Q: The target is an RlpA-like protein double-psi beta-barrel domain-containing protein from unclassified Candidatus Omnitrophota.

Target sequence: MSPVAYQAENAKIASWYGGGEKLNKYTASGEIFDPASLTCASWDYRFDTLLRVTNIGNGRSVIVRVNDRGPNKRLGRAIDLTKYAFSKIADIEEGLIATRIEEIK

Starting minibinder: DDEDMDEIDKLLKELRKERKNIDGFSKKVRRLADKLIDKLMDFVKEGEMSEEEIVEIFKDFSKFRSASGNSATAKKIKSIFSKFLNTLAEILNQ

Backbone model:
């Protein structure tokens, strides 16, 4: 397996939420949802875990805190970023981006 | 930044009000709350905080969240600290 094929195989699809769609007032951790915060939804990490999310396509990164659960795993997405957090690493009109996700320990 | 420090100072004042109510927590939860309050106070005094110190705050708060339950006092303290954590996340991204 080539290094390029290996990286693509391990990519995690990220999307964003909080752009005006119908959402719960509270995140799964019990906080008021704030689309302008540096937070994310994930099933793979405990609440308050810090993640560095890197857009593979441009190398830009953002650090986010897990405070919510989602996205539905059947959708093939690993993480939903707030609109603000996503905007740090991609144009929001892209909708979906390939990322690398690293826990900050 | 002056706007960030004003918000942090406000959060500290709110947290001090809730500190009177933490005597009802278990000893473990009180220690976690006091530790977190002390770290916030240190940040206000020093004006800066290392990445390592910030990461430790997130770890300590995760422990507090899981141990503190859902009383009105616990919810208020978690709400205050969530806002502080949002400020710390901004610092990590600078």
């Amino acid at each position: 397996m080539s290094p390029v094929a290996y990286q693509a195989e391990n990519a995690k699809i990220a999307s964003w939420y909080g752009g005006g769609e119908k959402l719960n007032k509270y995140t799964a951790s019990g906080e008021i949802f704030d689309p302008a915060s540096l937070t994310c939804a994930s099933w793979d990490y405990r609440f308050d875990t810090l993640l560095r999310v890197t857009n593979i396509g441009n190398g830009r990164s953002v650090i986010v805190r897990v405070n919510d659960r989602g996205p539905n795993k059947r959708l093939g997405r690993a993480i939903d970023l707030t609109k603000y957090a996503f905007s740090k690493i991609a144009d929001i009109e892209e909708g979906l981006i390939a990322t690398r996700i690293e826990e900050i320990k | 930044d002056d706007e960030d420090m004003d918000e942090i100072d406000k959060l500290l004042k709110e947290l001090r009000k809730e500190r009177k109510n933490i005597d009802g927590f278990s000893k473990k939860v009180r220690r976690l709350a006091d530790k977190l309050i002390d770290k916030l106070m240190d940040f206000v005094k020093e004006g800066e905080m290392s990445e390592e110190e910030i990461v430790e705050i997130f770890k300590d708060f995760s422990k507090f969240r899981s141990a503190s339950g859902n009383s009105a006092t616990a919810k208020k303290i978690k709400s205050i600290f969530s806002k502080f954590l949002n400020t710390l996340a901004e610092i990590l991204n600078q």

A: All structures and binding outcomes here are computed predictions, not measurements.

Q: Binder F58 rests against target L50 and R65, and binder L85 against that same arginine. Is predicted binding impaired by F58H with L85P?

A: Yes, severely, and no reliable binding pose emerges. Proline probably disrupts helix 4, while histidine makes helix 3 less hydrophobic, but their effects can't be separated.

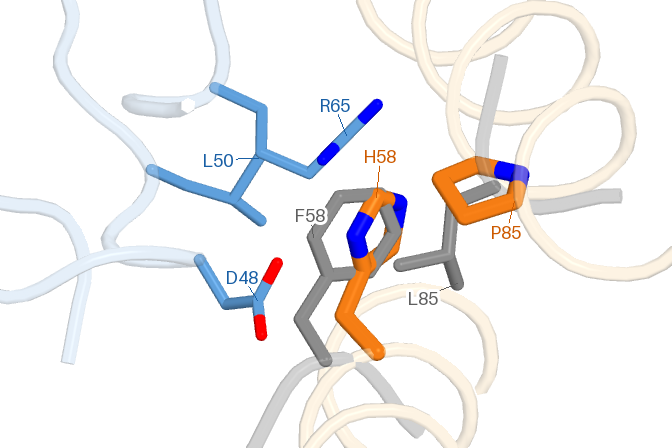
F58H and L85P near target D48, L50 and R65, with old side chains gray, new ones orange and target residues blue. In every panel, a dashed line is a polar contact in that particular model; the discussion ignores those that don't recur across predictions.

Q: Binder K59 touches target K105. Is a variant combining K59I with L85A predicted to be better, worse or the same?

A: Much worse. I59 makes no lasting contact, and binder N86 loses its hydrogen bond to target R65. A85 still reaches that arginine but probably covers it less well.

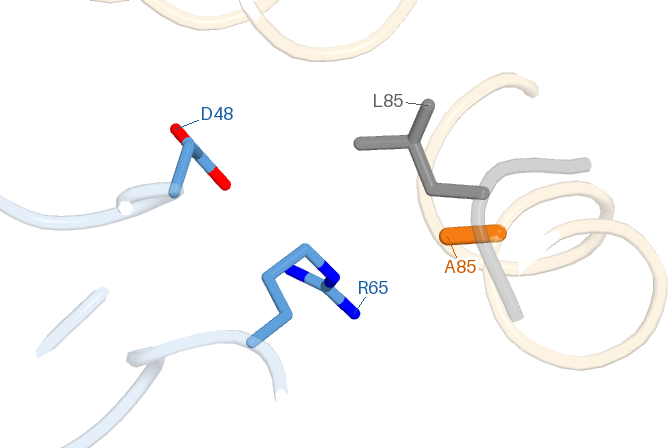
L85A beside target D48 and R65.

Q: Binder L92 lies against target L50 and I63. How should L92F rank against the baseline, still the starting design?

A: Below it in predicted binding. F92 keeps those contacts and adds target I104, so more contact isn't necessarily better. The rigid ring may fit awkwardly.

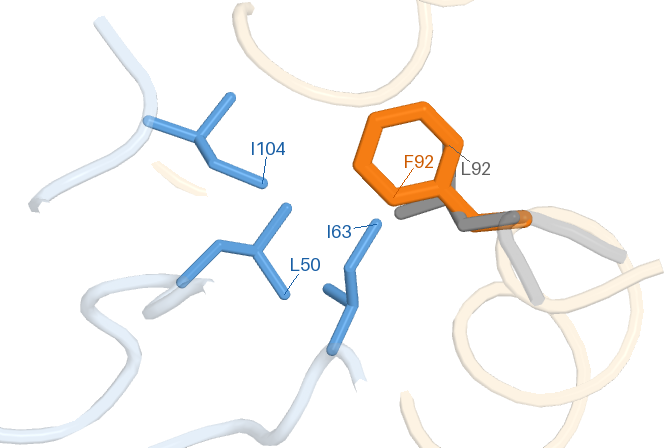
L92F with target L50, I63 and I104.

Q: Binder L11, in helix 1, has no persistent target contact. Does L11F weaken or strengthen the modelled grip?

A: It strengthens it, and this variant becomes the baseline. F11 also stays off the target, yet the interface shifts: binder S62 and R65 settle against target D48, and binder N86 against target S37. Binder S82 and N86 lose hydrogen bonds, and L92 leaves target L50. Altered packing within the binder may be responsible.

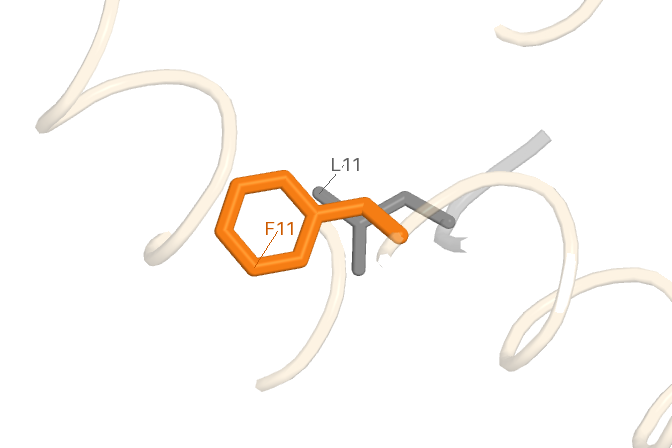
L11F, with no target residue close enough to draw.

Q: Binder A89 sits against target L38. Does A89V impair predicted binding?

A: Yes, it does. V89 additionally reaches target I63, but the packing gained with L11F disappears. A branched side chain may nudge the helices out of that arrangement.

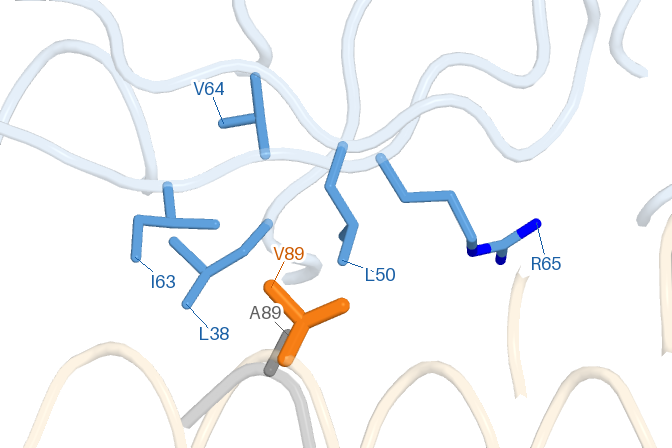
A89V among target L38, L50, I63, V64 and R65.

Q: Binder N93 touches target I63 and hydrogen-bonds to its backbone. Is N93S expected to bind better, worse or the same?

A: Worse. Serine keeps the hydrogen bond but loses the packing, and binder F61 slips off target D48. Asparagine's extra bulk seems to matter.

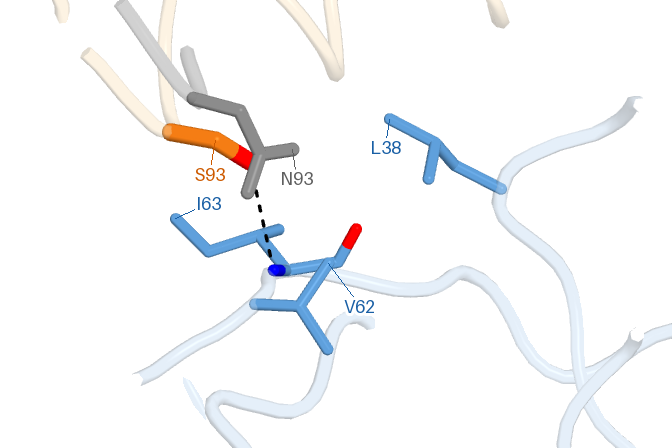
N93S near target L38, V62 and I63.

Q: Binder S62 contacts target D48, and binder L85 contacts target R65. Where does S62V with L85A rank?

A: Far below the baseline in the predictions. Both positions keep their partners, but binder R65 no longer packs against target D48. Valine offers that carboxylate no hydrogen bond. Both variants containing L85A fare badly, which casts suspicion on it without isolating it.

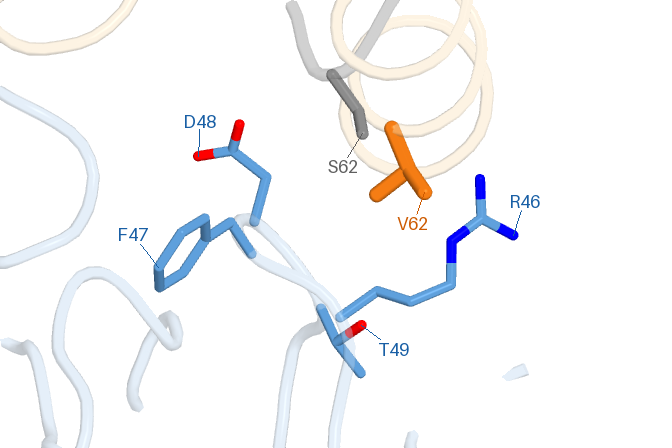
S62V beside target R46, F47, D48 and T49.

Q: Binder F61, in helix 3, leans on target D48. Does F61L weaken or strengthen the computed grip?

A: It weakens it greatly. L61 has no stable target contact, suggesting that this spot needs the reach and flat face of an aromatic ring.

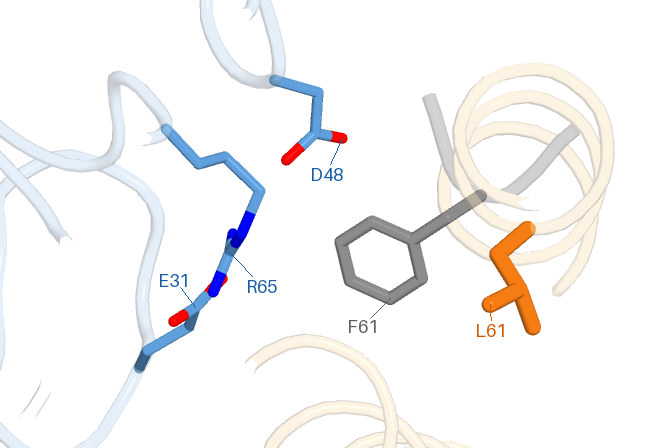
F61L with target E31, D48 and R65.

Q: Binder R65 forms salt bridges with target E31 and D48 and hydrogen-bonds to target S29, despite the like charge of target R65 nearby. Is predicted binding impaired by R65Y together with L85Y, at the leucine touching that target arginine?

A: Yes, heavily, leaving no dependable pose. Tyrosine cannot replace the positive charge between those acidic residues, and Y85 may add crowding.

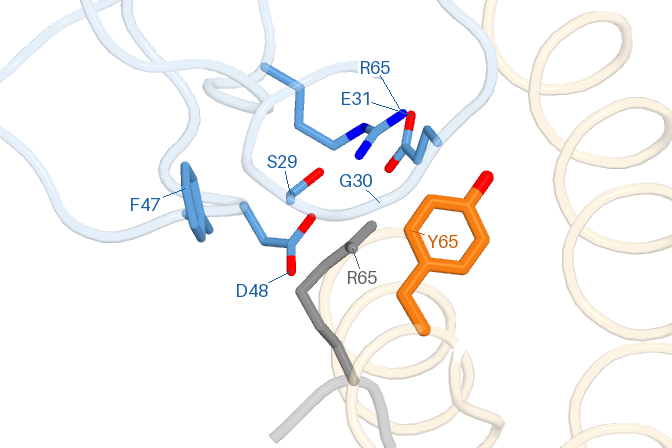
R65Y amid target S29, G30, E31, F47, D48 and R65.

Q: In the baseline, binder F58 contacts target L50 and R65, and binder L92 contacts target I63. Is F58Y with L92V predicted to be better, worse or the same?

A: Much worse. Both positions keep their partners, and binder E51 even gains a salt bridge to target R52, although binder R65 loses its packing on target D48. The contacts don't clearly explain so large a drop.

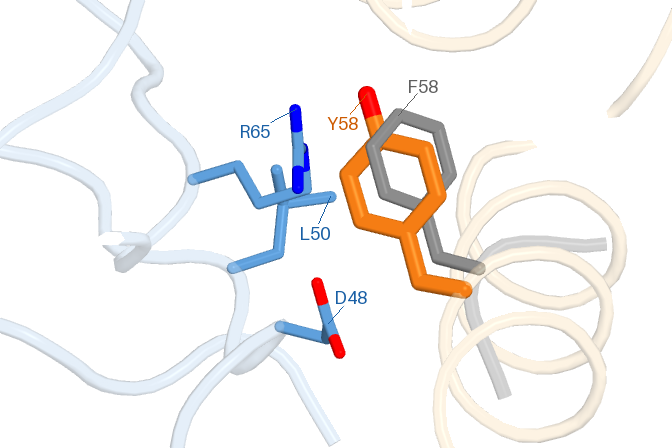
F58Y near target D48, L50 and R65.

Q: Binder S82 touches target E31, one of the salt-bridge partners of binder R65. How does R65F with S82H rank?

A: Far below the baseline, with no convincing pose predicted. Losing the positive charge is again a plausible cause, though the bulkier H82 could contribute.

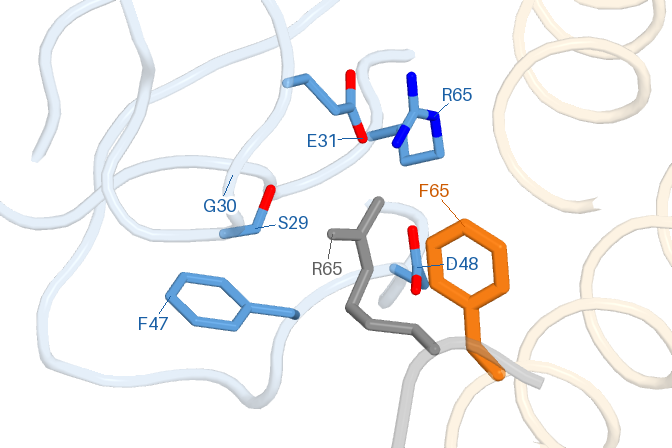
R65F among target S29, G30, E31, F47, D48 and R65.

Q: Does F58M with R65K, at the binder's ring on target L50 and R65 and its arginine on target S29, E31 and D48, weaken or strengthen the modelled grip?

A: It weakens it sharply. K65 keeps the salt bridges but loses the packing and the hydrogen bonds to target S29, while M58 retains only target L50. Charge alone may be insufficient, though either mutation could be responsible.

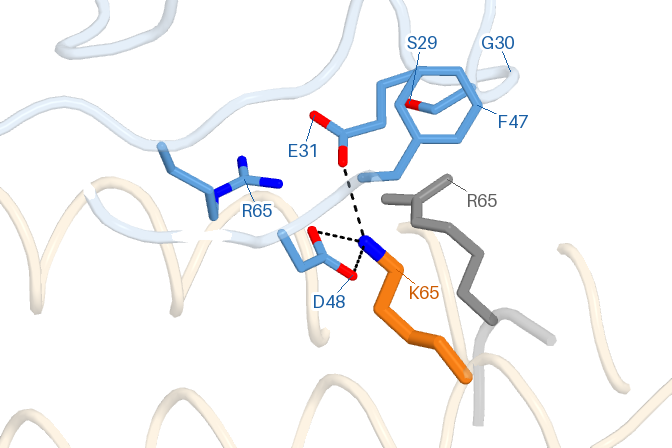
R65K with target S29, G30, E31, F47, D48 and R65.

Q: Binder F61 rests on target D48, and binder K78, in helix 4, just grazes target S29. Is predicted binding impaired by F61Y with K78M?

A: Not at all; it's enhanced, and both mutations join the baseline. Y61 keeps the D48 contact and now also touches and hydrogen-bonds to target E31. M78 only brushes target G30. A hydroxyl added to the retained ring is the likelier explanation, although the mutations aren't tested separately.

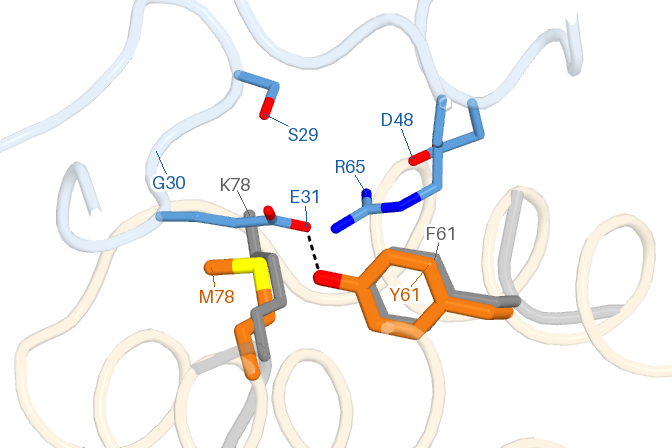
F61Y and K78M near target S29, G30, E31, D48 and R65.

Q: Binder F64, in helix 3, makes no sustained target contact, while binder L92 touches target I63. Is F64W with L92M expected to be better, worse or the same?

A: Better, so both are carried forward. M92 spans target L50 and I63, and binder M78 and S82 now nestle against target E31. Flexible methionine may suit this hydrophobic patch better than phenylalanine's rigid ring. W64 stays off the target but could help indirectly.

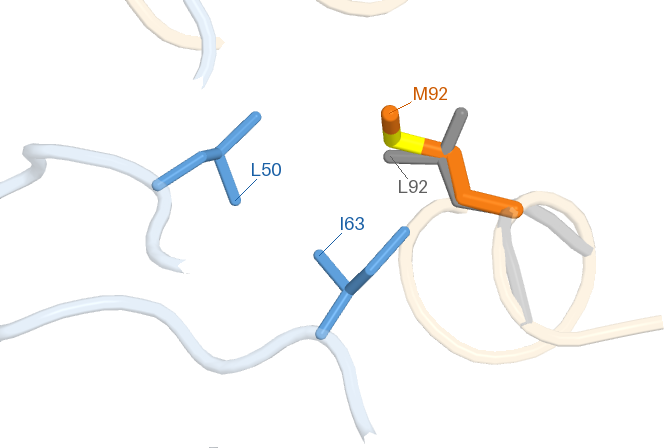
L92M against target L50 and I63.

Q: Binder Y61 hydrogen-bonds to target E31 and lies against it and D48. Where does Y61H rank?

A: Far below the baseline, and the prediction finds no trustworthy pose. Histidine is aromatic and can hydrogen-bond, but it is probably too small and polar to stand in for tyrosine or phenylalanine.

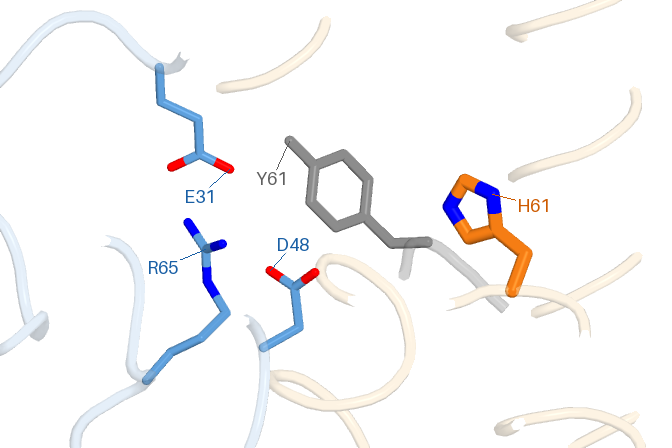
Y61H laid onto the earlier design's pose, with target E31, D48 and R65.

Q: Binder L88, in helix 4, has no regular target contact. Does pairing L88V with Y61H, at the tyrosine on target E31 and D48, weaken or strengthen the computed grip?

A: It weakens it drastically, again without a credible pose. Y61H does that by itself, so all this shows about L88V is that it offers no rescue.

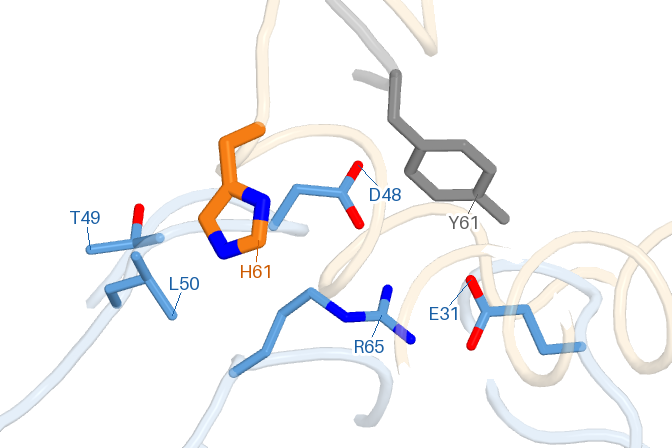
Y61H laid onto the earlier design's pose, with target E31, D48, T49, L50 and R65.

Q: Which design is best overall?

A: The one carrying L11F, F61Y, F64W, K78M and L92M. It is predicted to bind far better than the start, with a confidently modelled interface.

Final sequence: DDEDMDEIDKFLKELRKERKNIDGFSKKVRRLADKLIDKLMDFVKEGEMSEEEIVEIFKDYSKWRSASGNSATAKKIMSIFSKFLNTLAEIMNQ

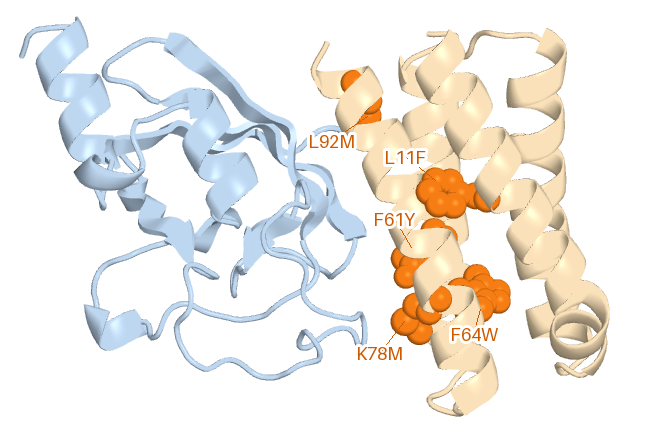
The final complex, with the target pale blue, the binder pale orange and side chains differing from the start as orange spheres.

Q: What does this target want from a binder?

A: The predictions favor an interface built on helices 3 and 4. Facing target E31 and D48, they favor a large aromatic at binder position 61, probably best as tyrosine, with arginine at 65 and a small polar serine at 62.

Binder F58 and L85 supply hydrophobic cover for target R65, with F58 also reaching target L50. The patch formed by target L38, L50 and I63 appears to suit a small A89, a flexible M92 and an N93 that both packs and hydrogen-bonds. Binder E90, never varied, hydrogen-bonds to target Y84. Positions off the interface matter too, as F11 shows.

The predictions disfavor leucine or histidine at binder position 61, valine at 89, phenylalanine at 92 and serine at 93. Replacing binder F58, S62, R65 or L85 also looks risky, though that evidence comes only from paired mutations.